The target is ribonuclease VapC from the Pyrodictiaceae, a member of a family of RNA-cleaving toxins. The sequence used may be just one domain of the protein.

The site is mostly helical. It includes a stretch of tyrosines, aliphatic side chains and acidic residues, along with neighbouring loops and several arginines. The binder is an 80-residue miniprotein with three helices.

Target sequence: MIYVDTNVVVSYVNRRDPLHEAAERLVARLRSRGLVASQLVVLELFAVYSRVMKVNDIELEAIVEYSLATLGARVEQVECVKLFAEAQRYAHVLRLRTLDLLHVVSAYLLGAEGIATFDRDIVAKSTTIEETLGLRVYTSPQPSNRS

Starting binder: MRRRKKYTKKDYIYYFERLIKVLGKFLGEEEQEEAEEALDEYEDIIEDVDENDAEEIFRKRLRNLFKALREAREKEEEKK

Here is the predicted structure of the unmutated complex.
Amino acid sequence: MIYVDTNVVVSYVNRRDPLHEAAERLVARLRSRGLVASQLVVLELFAVYSRVMKVNDIELEAIVEYSLATLGARVEQVECVKLFAEAQRYAHVLRLRTLDLLHVVSAYLLGAEGIATFDRDIVAKSTTIEETLGLRVYTSPQPSNRS
Amino acid sequence: MRRRKKYTKKDYIYYFERLIKVLGKFLGEEEQEEAEEALDEYEDIIEDVDENDAEEIFRKRLRNLFKALREAREKEEEKK
Repeated sequence: MIYVDTNVVVSYVNRRDPLHEAAERLVARLRSRGLVASQLVVLELFAVYSRVMKVNDIELEAIVEYSLATLGARVEQVECVKLFAEAQRYAHVLRLRTLDLLHVVSAYLLGAEGIATFDRDIVAKSTTIEETLGLRVYTSPQPSNRS
Repeated sequence: MRRRKKYTKKDYIYYFERLIKVLGKFLGEEEQEEAEEALDEYEDIIEDVDENDAEEIFRKRLRNLFKALREAREKEEEKK
């Protein structure tokens, strides 16, 4: 199974996102292996959509559900105390921002084969992440774009 | 601590319509057609639904819509 970062979910769902086509190609390559997200991705989707849309609580819940359903990702729970403890354990090696660190460690704790992301900091750490956690980083080359 | 306000059938009709409008920036042409059809069907069905069942029917119709939207998007992607 492949853990999907929030930016992949948003770029896949939003046809007008600059990375939409890259997200379609990435998902097409990975979907047959099973896509998974954690409660952290769910929380980030709530936060992102709450800032960019004028929606009430029912609408916000529905848009988040729509996003994950459209992608075909399952939501799996990661035990939070363990997540924070493991993130602290690997923080000095990975040297990622908090949310990036939590995503990478969430993918590891779920037993994912890899993490799909467009985050440049995670991608730059691909070798370290694979060597430390056995987790591959999947991304797409961004097409050349003059927009 | 106060819980969320209960919503009426009229509230759910309004929210279904608003949701489709908000989703519109995410939807392709075929998905938009599916969403408009789903709204028309929902408006017809909800008139006969008991007030106590309104939330259950809303959530069920949304799940059905989201499945249809995913199928429509997959068809468009297969043409590429």

Every structure and effect described here comes from a computer model rather than a measurement. Each step makes substitutions in the template, meaning the best design so far, and is judged against it.

## Step 1: positions 15 and 73

Glutamine in place of binder Tyr15, with alanine in place of Arg73: probably a large impairment of binding. In the template, Tyr15 lies against target Asn56 and Ile58. Arg73 hydrogen-bonds to the backbone of target Tyr12 and Val13 and to Tyr66, and packs against Tyr12, Val13 and Thr70. The variant yields no reliable model of the complex, and the blame cannot be divided between the substitutions.

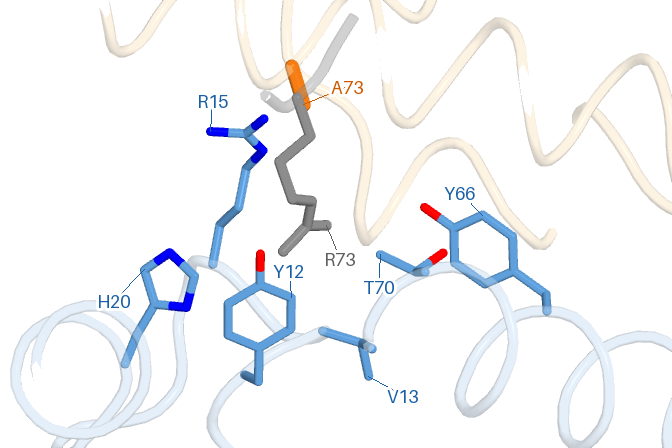
Alanine (orange, the new side chain) in place of binder Arg73 (gray, the old one), with target residues in blue, including Tyr12, Val13 and Tyr66. Only one of the repeated predictions is pictured each time, with dashes for its possible hydrogen bonds; some don't hold up in repeat predictions, and the text doesn't count them.

## Step 2: position 73

What glutamine in place of binder Arg73 produces is weaker predicted binding. Again there is no trustworthy pose to inspect. Glutamine can donate hydrogen bonds, but it is shorter and neutral, so it plausibly cannot reproduce arginine's network with the target backbone.

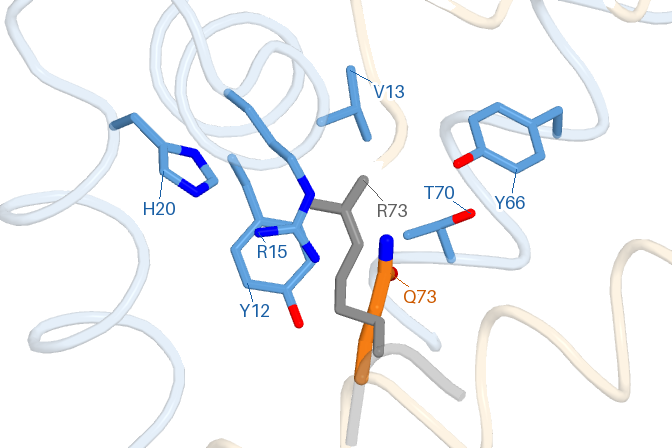
Glutamine in place of binder Arg73, near target Tyr12, Val13 and Tyr66.

## Step 3: position 31

With tyrosine in place of binder Glu31, the target is predicted to be engaged worse than by the template. The glutamate forms a salt bridge with target Arg15, which the tyrosine only grazes. Binder Glu30 picks up a bridge to Arg15, but Val22 loses target Val55, and Phe26 loses target Tyr66 and its backbone hydrogen bond to Arg15. A replacement bridge apparently does not make up for those losses.

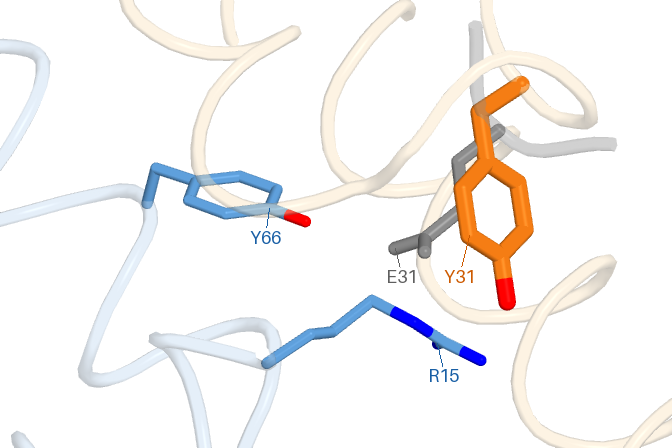
Tyrosine in place of binder Glu31, with target Arg15 and Tyr66.

## Step 4: position 7

It would seem that leucine in place of binder Tyr7 leaves predicted affinity about where it was. From its loop, the tyrosine hydrogen-bonds to target Asp57 and rests on Ile58, whereas leucine merely brushes Ile58. These contacts appear to contribute little, and the template keeps Tyr7.

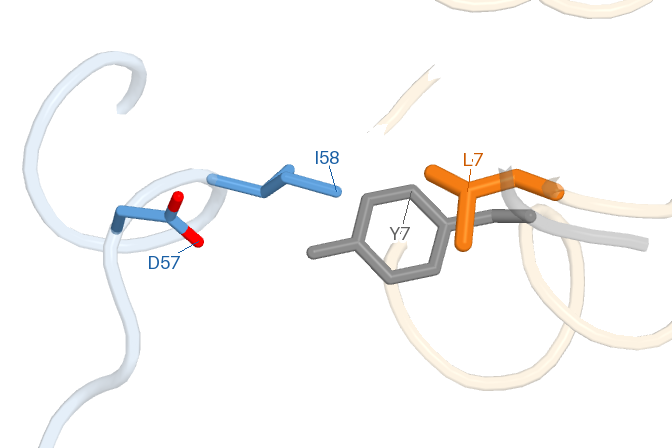
Leucine in place of binder Tyr7, beside target Asp57 and Ile58.

## Step 5: position 4

Glutamate in place of binder Arg4: probably a wash. The arginine's salt bridge to target Asp57 disappears, as does the hydrogen bond from binder Tyr7, and the glutamate finds no lasting partner. Exposed salt bridges on loops are often worth little, since water competes for both charges. The substitution is not kept.

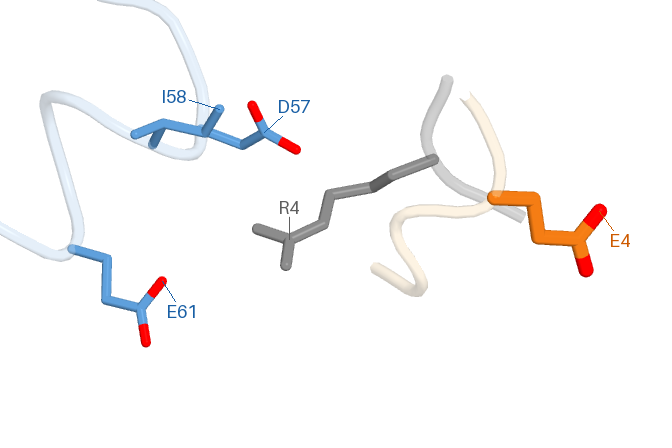
Glutamate in place of binder Arg4, near target Asp57, Ile58 and Glu61.

## Step 6: position 7

Asparagine in place of binder Tyr7 produces essentially unaltered binding in the model. Like leucine, it loses the bond to target Asp57 and hardly reaches Ile58. Polar and hydrophobic replacements fare alike, which suggests an undemanding position. The template is still the starting design.

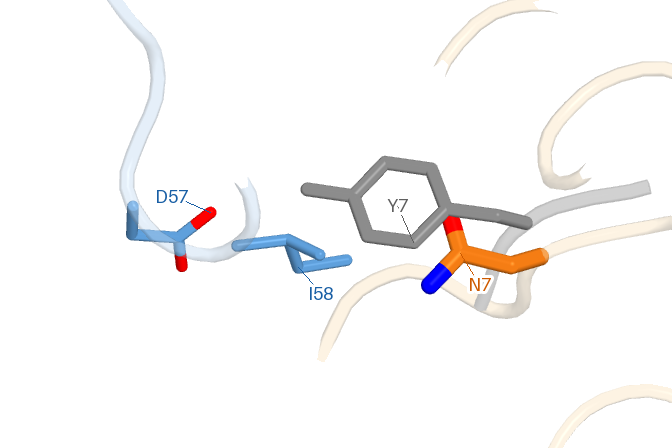
Asparagine in place of binder Tyr7, beside target Asp57 and Ile58.

## Step 7: position 58

With tryptophan in place of binder Phe58, the target is predicted to be engaged far better than by the template. Both rings, on the third helix, pack against target Ile58. The new contacts arise elsewhere, as binder Tyr7 settles against target Asp57 and binder Tyr15 against Glu59. The larger indole may fill this region more snugly, though the contacts alone hardly explain so large a gain. This design becomes the template.

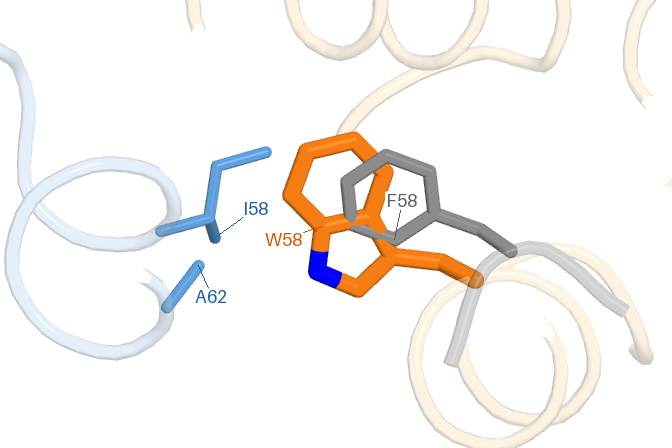
Tryptophan in place of binder Phe58, with target Ile58 and Ala62.

## Step 8: position 70

It would seem that methionine in place of binder Arg70 leaves predicted affinity much lower. The arginine packs on target Thr70 and sits near the like charge of Arg31, so a neutral replacement looks sensible on paper. Methionine keeps the Thr70 contact, and binder Lys25 gains a backbone hydrogen bond to target Arg16. However, binder Phe26 loses its bond to target Arg15, Leu27 leaves target Tyr66, and Arg73 leaves target Val13. Arg70 may help position its neighbours.

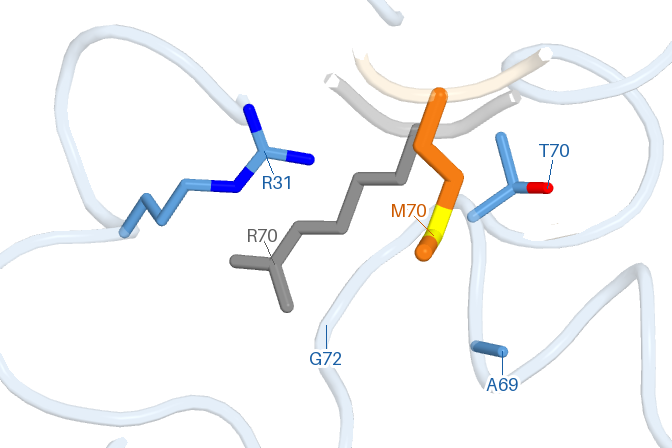
Methionine in place of binder Arg70, near target Arg31, Ala69 and Thr70.

## Step 9: positions 26 and 70

Valine in place of binder Phe26, with serine in place of Arg70: probably a severe impairment. The phenylalanine, on the first helix, contacts target Val13, Asn14, Met53 and Tyr66, while valine reaches only Asn14. Serine scarcely meets target Ala69 and Thr70. Both substitutions remove packing surface, and either could account for the drop.

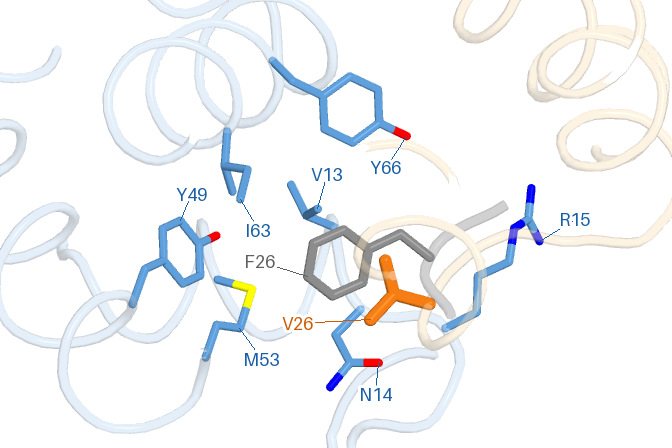
Valine in place of binder Phe26, with target Val13, Asn14, Met53 and Tyr66.

## Step 10: positions 22 and 26

What isoleucine in place of binder Val22 and tryptophan in place of Phe26 produce is tighter predicted binding. Isoleucine keeps valine's contact with target Met53 but gives up Val55. Tryptophan retains all of phenylalanine's partners and adds target Tyr49 and Ile63, while binder Tyr15 gains a hydrogen bond to target Asn56. Fuller occupation of a largely hydrophobic pocket is a plausible reason, but neither substitution is tested alone. Both enter the template, joining Trp58.

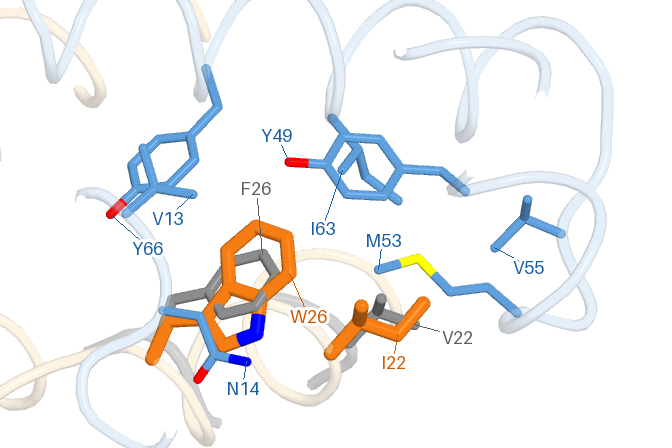
Isoleucine in place of binder Val22 and tryptophan in place of Phe26, with target Val13, Tyr49, Met53, Ile63 and Tyr66.

## Step 11: position 73

With alanine in place of binder Arg73, the modelled binder engages the target far worse than the template does. The hydrogen bonds to target Tyr12, Val13 and Tyr66 vanish along with the packing, leaving a faint touch on Arg15. Binder Glu77 also stops packing on target Tyr12. Made alone, this substitution suggests that the arginine's network far outweighs any repulsion from target Arg15.

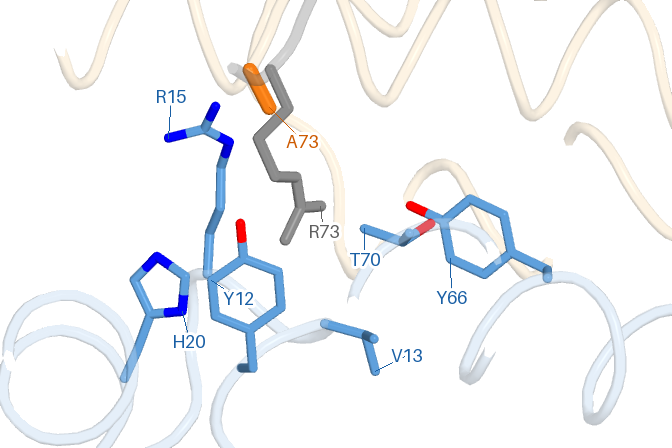
Alanine in place of binder Arg73, with target Tyr12, Val13, Arg15 and Tyr66.

## Step 12: positions 2 and 74

It would seem that isoleucine in place of both binder Arg2 and Glu74 leaves predicted affinity roughly unchanged. Position 2 has no stable contact either way. Ile74 still leans on target Arg31 but cannot form the glutamate's salt bridge. That bridge looks dispensable, perhaps because binder Glu77 also pairs with Arg31. Neither substitution is carried forward.

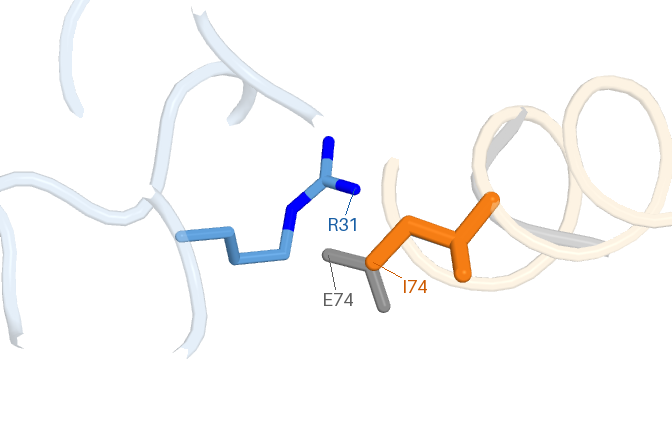
Isoleucine in place of binder Glu74, beside target Arg31.

## Step 13: positions 28 and 73

Serine in place of binder Gly28, with glutamine in place of Arg73: probably a major impairment. Position 28 only skims target Arg15, before and after. Gln73 holds the hydrogen bond to target Tyr66 but loses the packing and the backbone bonds to Tyr12 and Val13. Given step 2, glutamine is the likelier cause, although serine may contribute.

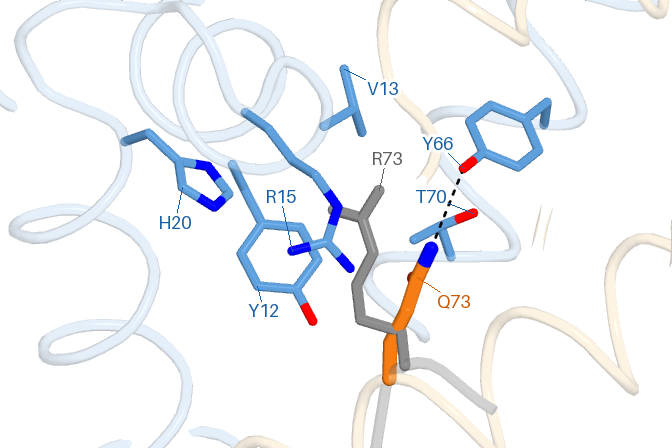
Glutamine in place of binder Arg73, with target Tyr12, Val13 and Tyr66.

## Step 14: position 66

What tyrosine in place of binder Phe66 produces is much the same predicted binding. The ring stays against target Glu65 and Tyr66, adds Ala69, and trades packing on Ala62 for a hydrogen bond to its backbone. Meanwhile, binder Trp26 and Arg73 lose hydrogen bonds to target Arg15 and Tyr66, respectively. Gains and losses may cancel, and Phe66 stays.

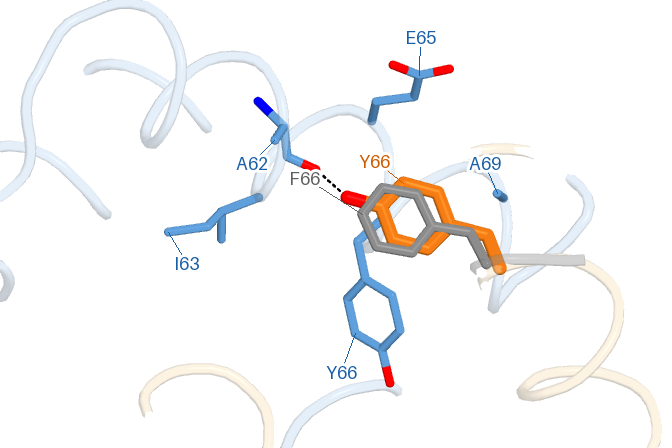
Tyrosine in place of binder Phe66, with target Ala62, Glu65, Tyr66 and Ala69.

## Step 15: positions 31 and 70

With lysine in place of binder Glu31 and tyrosine in place of Arg70, the target is expected to be engaged far worse than by the template. Lysine loses the bridge to target Arg15, and binder Glu30 again steps in. Tyr70 keeps target Thr70, packs on Val13 and hydrogen-bonds to its backbone, but binder Leu19 and Phe66 both come off target Ala62. Each position has already fared badly when changed alone, so both may contribute.

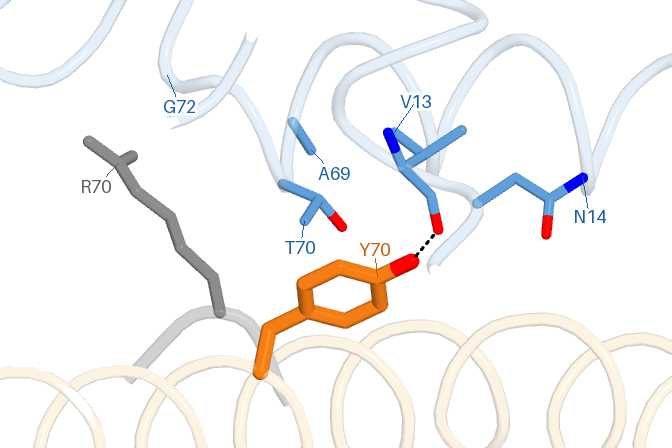
Tyrosine in place of binder Arg70, with target Val13 and Thr70.

## Step 16: positions 23 and 73

It would seem that tryptophan in place of both binder Leu23 and Arg73 leaves predicted affinity far lower. Trp23 retains target Tyr66 but loses Ile63. Trp73 packs on target Arg15, His20 and Thr70 and hydrogen-bonds to Glu24, abandoning Tyr12, Val13 and Tyr66. The bridge from binder Glu76 to target Arg15 also goes. Bulk seems a poor replacement for arginine's hydrogen bonds, though Trp23 may share the blame.

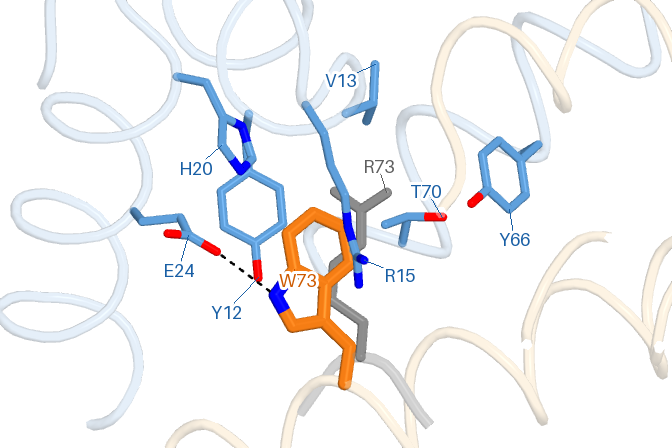
Tryptophan in place of binder Arg73, with target Tyr12, Val13, Arg15, His20 and Glu24.

## Step 17: position 13

Leucine in place of binder Ile13: probably no real change. Neither side chain makes a lasting contact with the target, so this conservative swap on the first helix has little to act on. The template keeps isoleucine.

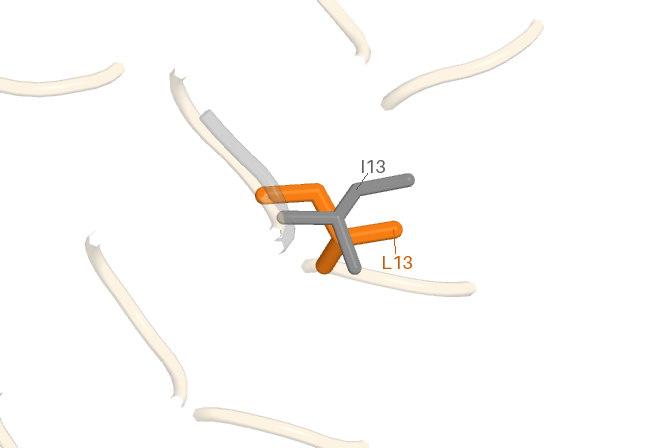
Leucine in place of binder Ile13, with no target residue near enough to draw.

## Step 18: position 69

Tyrosine in place of binder Leu69 produces about the same computed binding. Both pack against target Tyr66. Nearby contacts reshuffle, with binder Trp58 meeting target Ala62 as binder Phe66 leaves it. The ring appears to fit without offering any advantage, and it is not adopted.

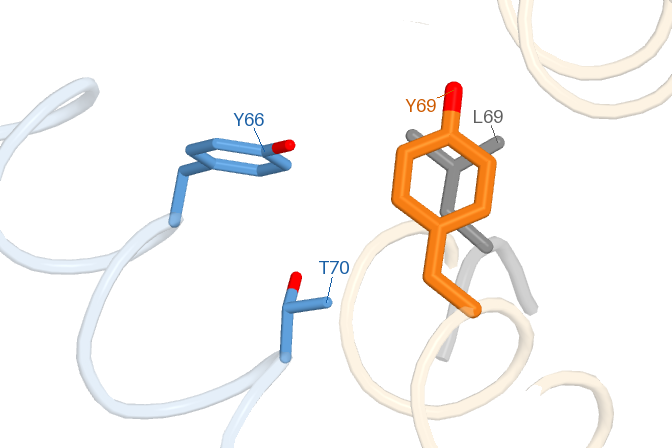
Tyrosine in place of binder Leu69, with target Tyr66 and Thr70.

## Step 19: positions 66 and 77

With lysine in place of binder Phe66 and arginine in place of Glu77, the target is predicted to be engaged worse than by the template. Lysine bridges to target Glu65 and still touches Tyr66, but loses the packing on Ala62 and Glu65. Arg77 gives up the hydrogen bond and packing with target Tyr12, and turns a salt bridge with Arg31 into a meeting of like charges. The new bridge apparently cannot cover these losses, whichever substitution costs more.

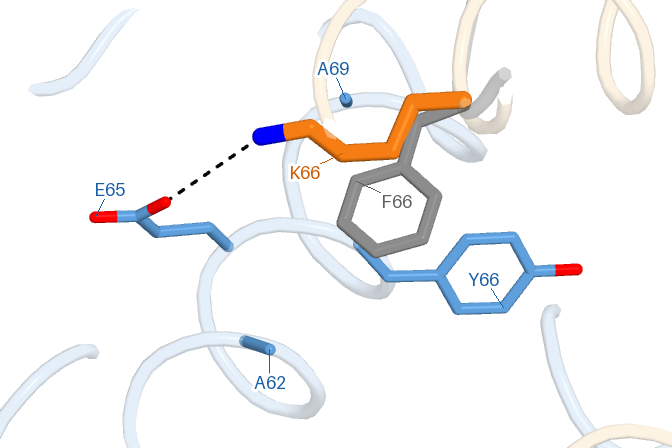
Lysine in place of binder Phe66, with target Ala62, Glu65 and Tyr66.

## What this target wants

The best design overall is the one from step 10. It carries Ile22, Trp26 and Trp58, has a confidently modelled interface, and is predicted to bind far better than the starting design.

Final binder: MRRRKKYTKKDYIYYFERLIKILGKWLGEEEQEEAEEALDEYEDIIEDVDENDAEEIWRKRLRNLFKALREAREKEEEKK

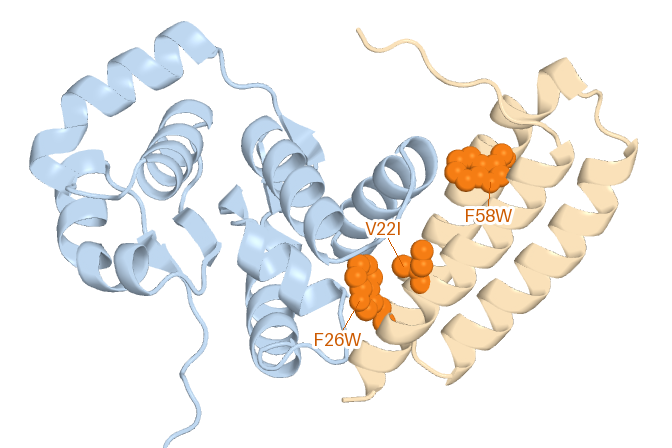
The whole final complex, with the target in pale blue, the binder in pale orange, and side chains that differ from the start as orange spheres.

The predictions favor large aromatics against the target's hydrophobic surfaces. Tryptophan at binder position 58, against target Ile58, is the clearest gain. Tryptophan at 26, tested together with isoleucine at 22, occupies the pocket around target Val13, Tyr49, Met53, Ile63 and Tyr66. Binder Tyr15, Leu19 and Leu23 add packing along the same face, and positions 66 and 69 accept either their original hydrophobic residue or tyrosine.

The predictions also favor arginine at binder position 73, where it reaches the backbone of target Tyr12 and Val13, and at 70, against target Thr70. Every variant replacing either one fares worse, even though both sit near positive charges on the target. Glutamate is preferred at binder position 31, facing target Arg15, and more tentatively at 77, facing target Tyr12 and Arg31. Binder positions 2, 4, 7, 13 and 74 tolerate the substitutions tried.

On this evidence, avoid shrinking the aromatic at 26, putting positive charge at 31 or 77, or trading hydrophobic packing for a salt bridge, though these warnings rest on paired substitutions. Above all, the predictions argue against removing an arginine merely because a like charge is close by.